The target is a DUF934 domain-containing protein.

Target sequence: MSVIVTDKGFAADDWPGAIASLEALEDGAEAVDLTNTDDPARLGNRLEQLGLIRIAFPSFSDGRGFTLAKRLRRMGYRGRLRAHGPLIADQYAMARRSGFDEVEIPDDLAARQPEDQWLFRADWQNHDYQSQLKR

Starting binder: SEEETRKEYIELFKKRFKKYGFSDEELEKRAIEFMLDYTGSPEDAYEMVKDFNEEEMKALVRLEKLKRQ

In silico complex, binder last:
């Protein structure tokens, strides 16, 4: 089981269907799972049709998913972008600033870092010194 | 050149993270590890480290300490 983290705290996963790997992705699918080493160019025109892209984080120390998220946004992806794995609350602001809309964590991690630790980081835009200077 | 960009990246990383008590040798090691673990290129690493706010920098320091335990 897992928990979805947004700027509003913890929520249940509201995505209604299965999320297929890139290798198993069928025409018309609305959601895809990427590994943190998948090449997003392989999505091709499907990028415009996807409503959810979920990127696997194998551990909190492997940050390649943050770079992949930035690439997807530069390629024009405007749907939901989810980081999935054992991220810790300290990484939430970085996830948001990399382009993720939400983070999916396992239940045991949610129990160890409860909602208020994640909400403390939910003010990510106000802590962005470079972004604030460019407003 | 790529080598020149790599040097600039390492210097930026050292400048921003020196205040957390690491030696120059450790900072150089950590800069290379961050580049490999997060980006795979010195250009992407430079842009990411340039954009970090203080909370993100502290998070990376904490993550490095956890990895050493």

Every structure and outcome here is computed, not measured.

Suppose we can only afford variants that improve binding. Does E55L, in the fourth helix of a starting binder that cannot be placed reliably on the target, qualify? It does: predicted binding rises sharply, and this becomes the incumbent, the design to beat. L55 rests against target A93, R121 and H127, suggesting that this patch suits a hydrophobic side chain better than a carboxylate.

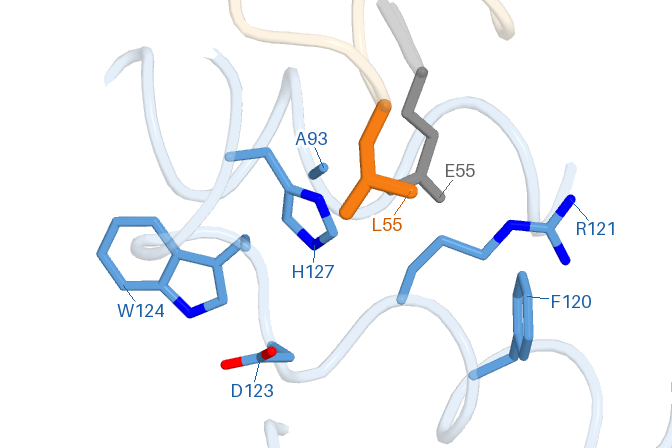
E55L near target A93, R121 and H127, with the old side chain gray, the new one orange and target residues blue. Each close-up shows one of several predicted models, with close polar atoms joined by dashes; the description keeps to bonds found in a majority of the models.

Should we prioritize R16D, which reverses the charge of a first-helix arginine with no lasting target contact? No, predicted binding falls steeply. The binder loses its defined position, perhaps because aspartate is a poor helix former and unsettles the fold.

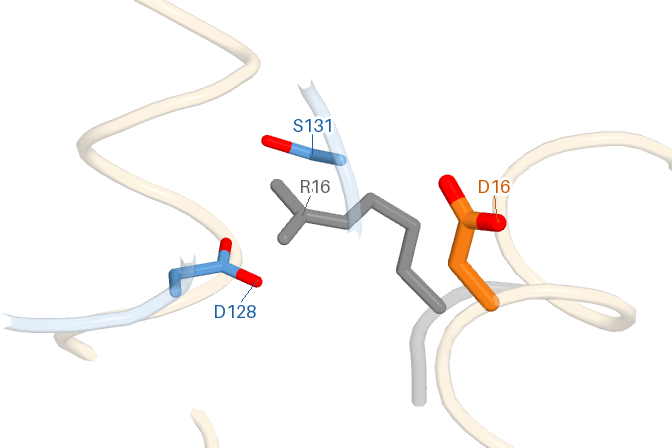
R16D overlaid on the incumbent's pose, near target D128 and S131.

Binder L60, in the fourth helix, leans on target M94. Is L60E a gain-of-binding variant? No, it is predicted to lose heavily. No reliable complex emerges, probably because a charge is a poor partner for the nonpolar methionine.

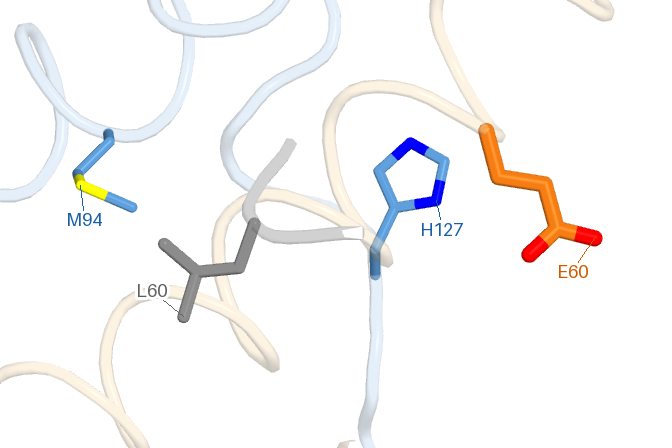
L60E overlaid on the incumbent's pose, near target M94 and H127.

Binder R16 has no regular partner, while T39, in the second helix, grazes target T67. True or false: R16H with T39L would favor binding. False; the pair is strongly disfavored in the prediction. L39 meets target G63 and T67, and the neighboring backbone hydrogen bonds rearrange: binder D37 releases target G63 and R64, while binder Y38 switches from target T67 to G63. Either mutation could be responsible.

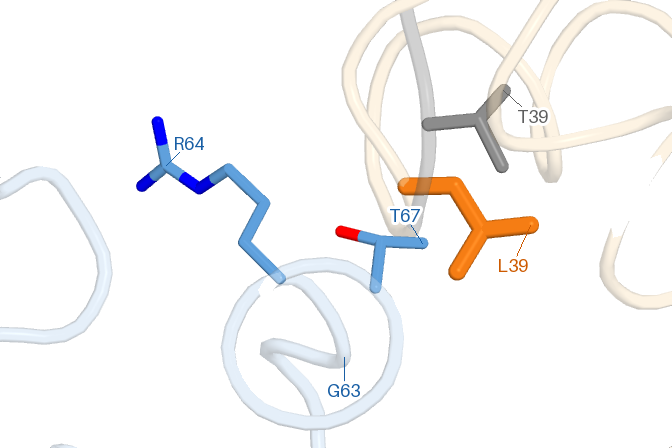
T39L beside target G63, R64 and T67.

Binder K50, in the third helix, makes no persistent contact; E56, in the fourth, lies against target M94 and forms a salt bridge with R97. What affinity change is expected from K50E with E56D? A large decrease. D56 keeps both partners, and binder E47 and D51 gain salt bridges to target R74 and K70. But binder L55 leaves target R121 and L60 leaves target M94, so lost packing may outweigh the added charge pairs.

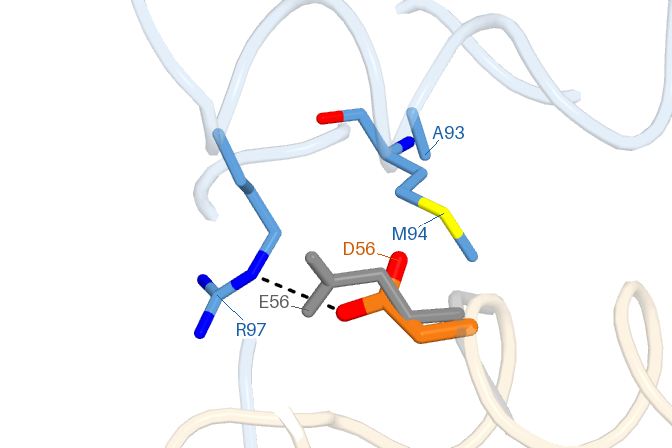
E56D beside target A93, M94 and R97.

Does F52H, which alters a binder loop residue resting on target M94, earn a place in our budget? It doesn't; predicted binding drops a long way. The binding arrangement becomes uncertain, which suggests that the smaller, more polar ring cannot replace phenylalanine against methionine.

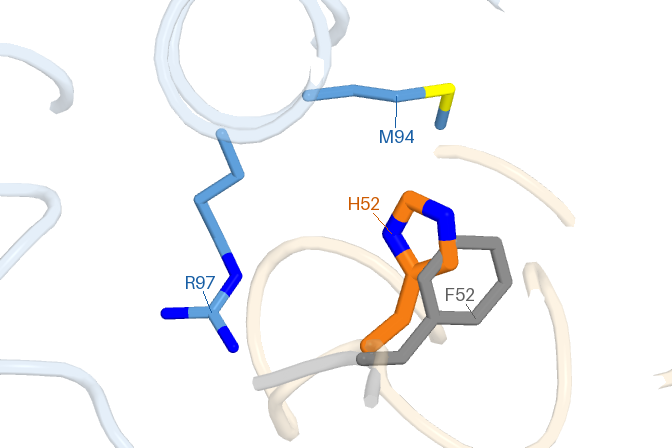
F52H beside target M94 and R97.

Should E56D alone, shortening the glutamate that touches target M94 and R97, be a priority? No, modelled binding again falls sharply, even without K50E. D56 retains the salt bridge and hydrogen-bonds to the M94 backbone, but the same leucine contacts vanish, as does binder D51's bridge to target R97. Glutamate's extra reach may let its neighbors sit properly.

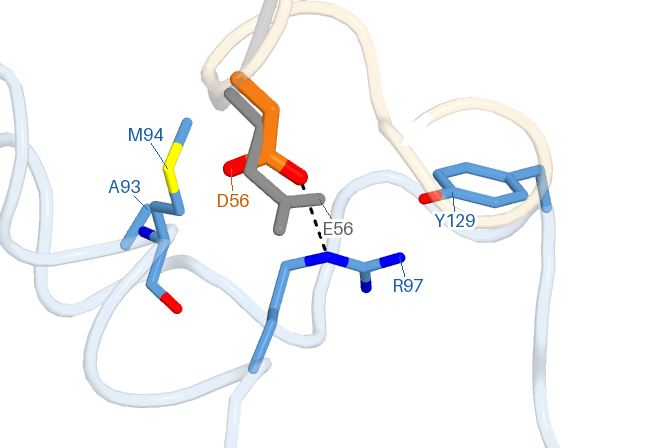
E56D among target A93, M94, R97 and Y129.

Binder Y38, in the second helix, contacts target G63, F66 and M94, and its backbone bonds to T67. The binder's loop residue N53 touches target R97 and H127 and hydrogen-bonds to the W124 backbone. Does Y38L with N53R count as a gain of binding? No, it is a large predicted loss. The binder has no dependable placement; removing the ring could explain this, as could putting arginine beside target R97.

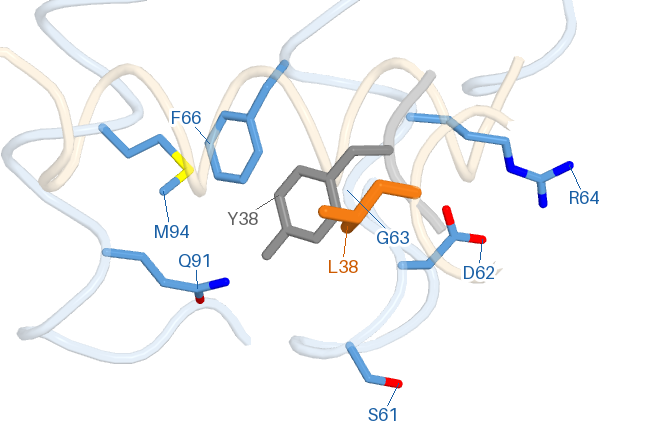
Y38L overlaid on the incumbent's pose, near target G63, F66 and M94.

True or false: K67D, replacing a fourth-helix lysine that lies against target S61, would favor binding. False; computed binding is much weaker. D67 holds no contact, and binder L55 slips off target R121. Aspartate is probably too short to reach, and its charge may be unwelcome near target D62.

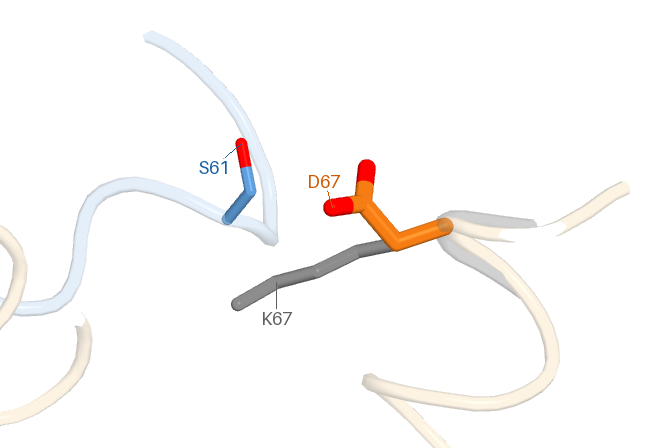
K67D beside target S61.

What affinity change should we expect from Y38F, which takes the hydroxyl off the ring touching target G63, F66 and M94? A decrease. F38 keeps those contacts and the backbone bond to target T67, yet binder L63 loses target I88 and Q91. The cost may therefore arise elsewhere in the interface.

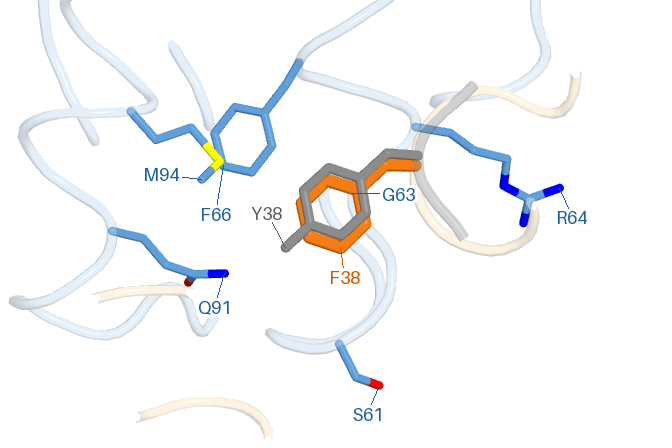
Y38F among target G63, F66, Q91 and M94.

Does R16G, removing a side chain with no stable hold on the target, qualify for our budget? It doesn't; predicted binding plunges. G16 has no partner either. Binder D44 and M48 pick up target T67 and F66, while binder D51 loses its bridge to target R97 and L55 its contact with target R121. Glycine, like aspartate, may weaken the first helix.

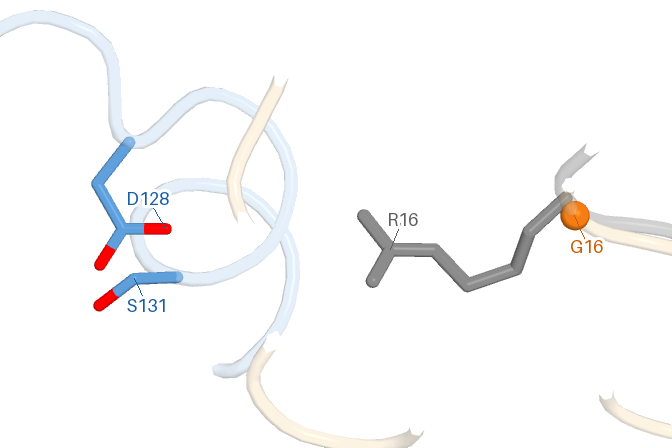
R16G near target D128 and S131.

Should we prioritize A31L, which enlarges a second-helix alanine with no regular target contact? Yes, predicted binding rises, and A31L joins E55L in the incumbent. L31 also stays off the target, but binder Y38 gains target S61 and D62, and the backbone bonds rearrange as in the R16H and T39L trial. Since that pair lost, the rearrangement alone cannot explain the gain. Leucine may improve packing within the binder.

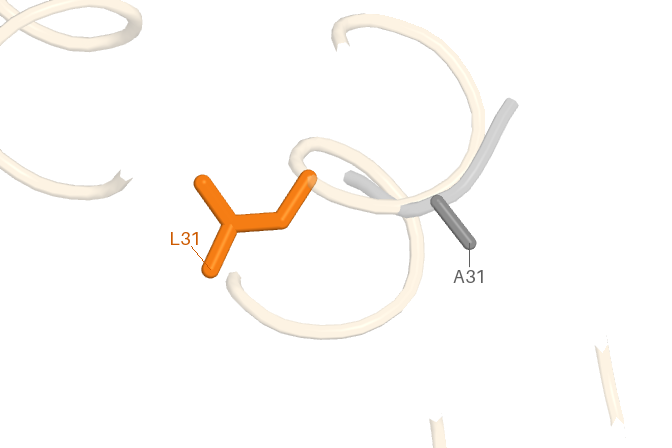
A31L with the earlier binder overlaid on the new pose and no target residue close enough to draw.

Binder Y38 now covers target S61, D62, G63 and F66 and hydrogen-bonds to Q91, while binder L55 touches target A93 and Y129. Is Y38F with L55V a gain-of-binding variant? Yes, it gains in the prediction, and both mutations enter the incumbent. F38 gives up the Q91 bond and reaches target M94, while V55 only brushes A93. Binder M48 loses target K70, and N53 its bond to target W124. Y38F lost on its own earlier, so A31L or L55V may change its value, or valine may supply the gain.

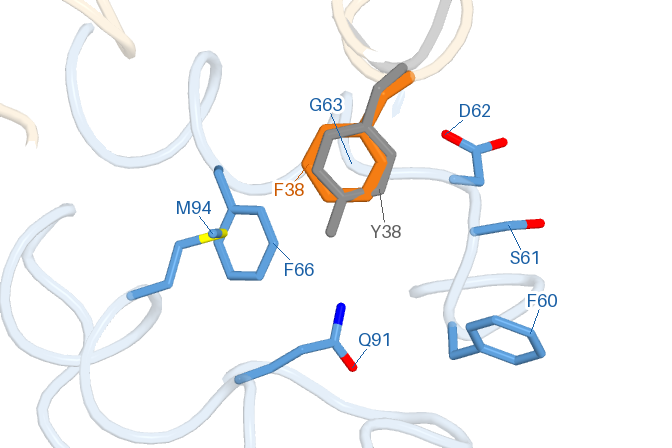
Y38F among target S61, D62, G63, F66, Q91 and M94.

Binder T39 now skims target R64, and D44, in the third helix, touches and hydrogen-bonds to target T67. True or false: T39E with D44E would favor binding. False; predicted binding is far poorer. No clear pose survives, despite the target arginines nearby. The longer side chains may not fit, though we cannot separate their effects.

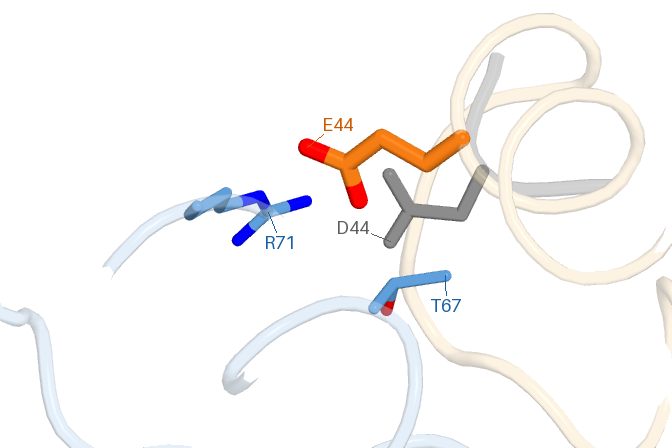
D44E overlaid on the incumbent's pose, near target T67 and R71.

What is the expected affinity change for D44L, which makes that partner of target T67 nonpolar? A large decrease. L44 still touches T67 but loses the hydrogen bond, and binder M48 parts from target T67 and M94. A short polar side chain seems to help position this helix.

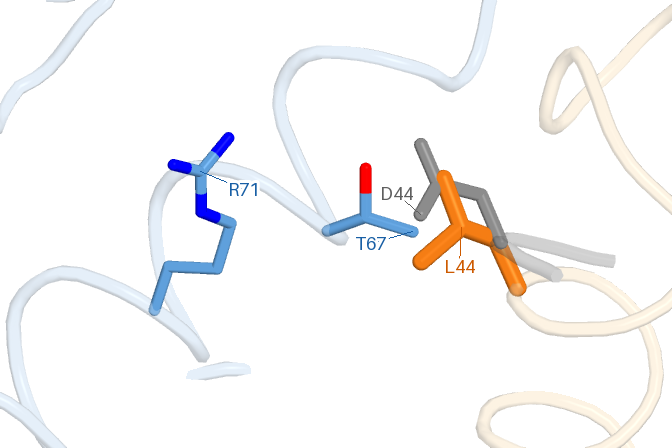
D44L beside target T67 and R71.

Binder F38 spans target S61, D62, G63, F66 and M94. Does F38L deserve any of our budget? No, modelled binding goes far down. L38 preserves the backbone bonds to target G63 and R64 but packs against only S61 and G63, and binder N53 loses target R97. Leucine apparently cannot fill the space as a broad aromatic ring does.

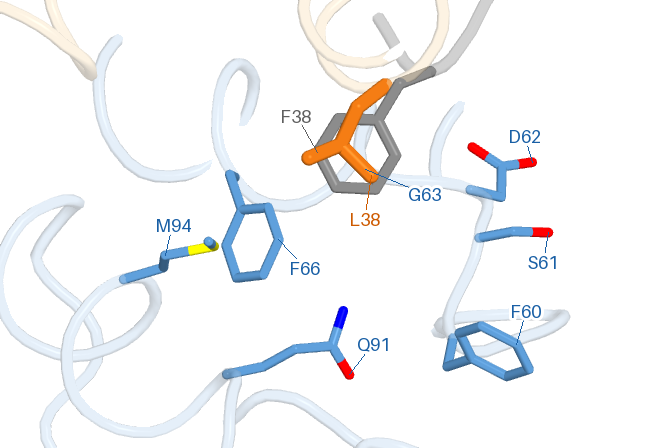
F38L among target S61, G63, F66 and M94.

Should we give priority to F38A, which cuts that same ring back to a methyl group? No, predicted binding falls drastically. The binder no longer finds a settled position, consistent with the ring being an anchor.

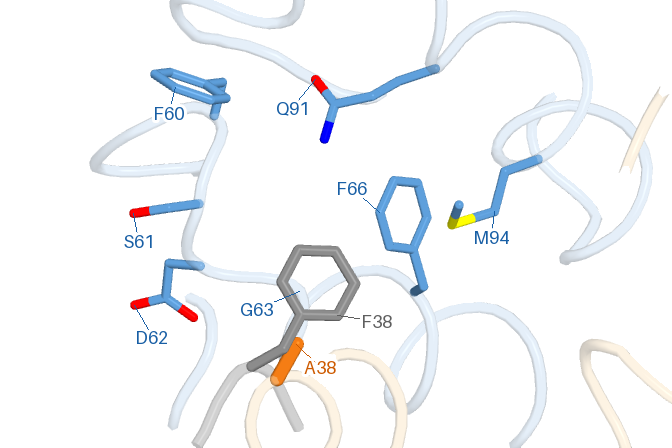
F38A overlaid on the incumbent's pose, near target S61, G63, F66 and M94.

Binder L63, in the fourth helix, nestles against target F60, I88 and Q91. Does L63I count as a gain of binding? No, it is predicted to be about neutral, so the incumbent keeps leucine. I63 retains F60 and Q91 but not I88, suggesting some tolerance for a different hydrophobic shape.

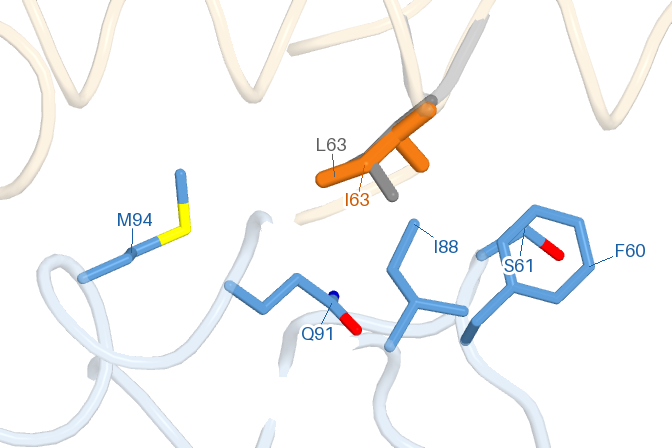
L63I beside target F60, I88 and Q91.

The best design carries A31L, Y38F and valine in place of E55, with a confidently modelled interface and far better predicted binding than the start: SEEETRKEYIELFKKRFKKYGFSDEELEKRLIEFMLDFTGSPEDAYEMVKDFNEVEMKALVRLEKLKRQ

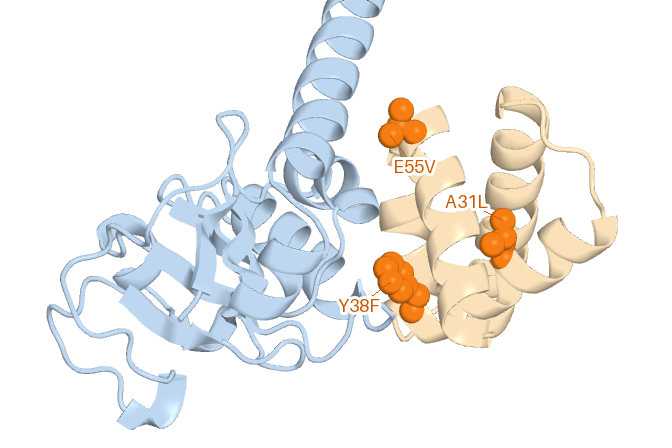
The final complex, with the target pale blue, the binder pale orange and side chains that differ from the start as orange spheres.

So what does this target want? The predictions favor an aromatic ring at binder position 38, covering target S61 through G63, F66 and M94, with its backbone bonded to G63 and R64. They favor nonpolar side chains at binder positions 48, 52 and 60 around target M94, at 63 and 66 against target F60, and at 55 near target A93. Polar contacts complete the modelled interface: binder D44 bonds to target T67, while binder E47, D51 and E56 pair with target R74, K70 and R97, respectively. Binder K67 rests on target S61.

The predictions argue against losing the ring at binder position 38, making 52 or 60 polar, putting an acid at 55 or 67, shortening E56, or making D44 hydrophobic. They also favor arginine at 16 and leucine at 31, so residues without a steady target contact deserve care too.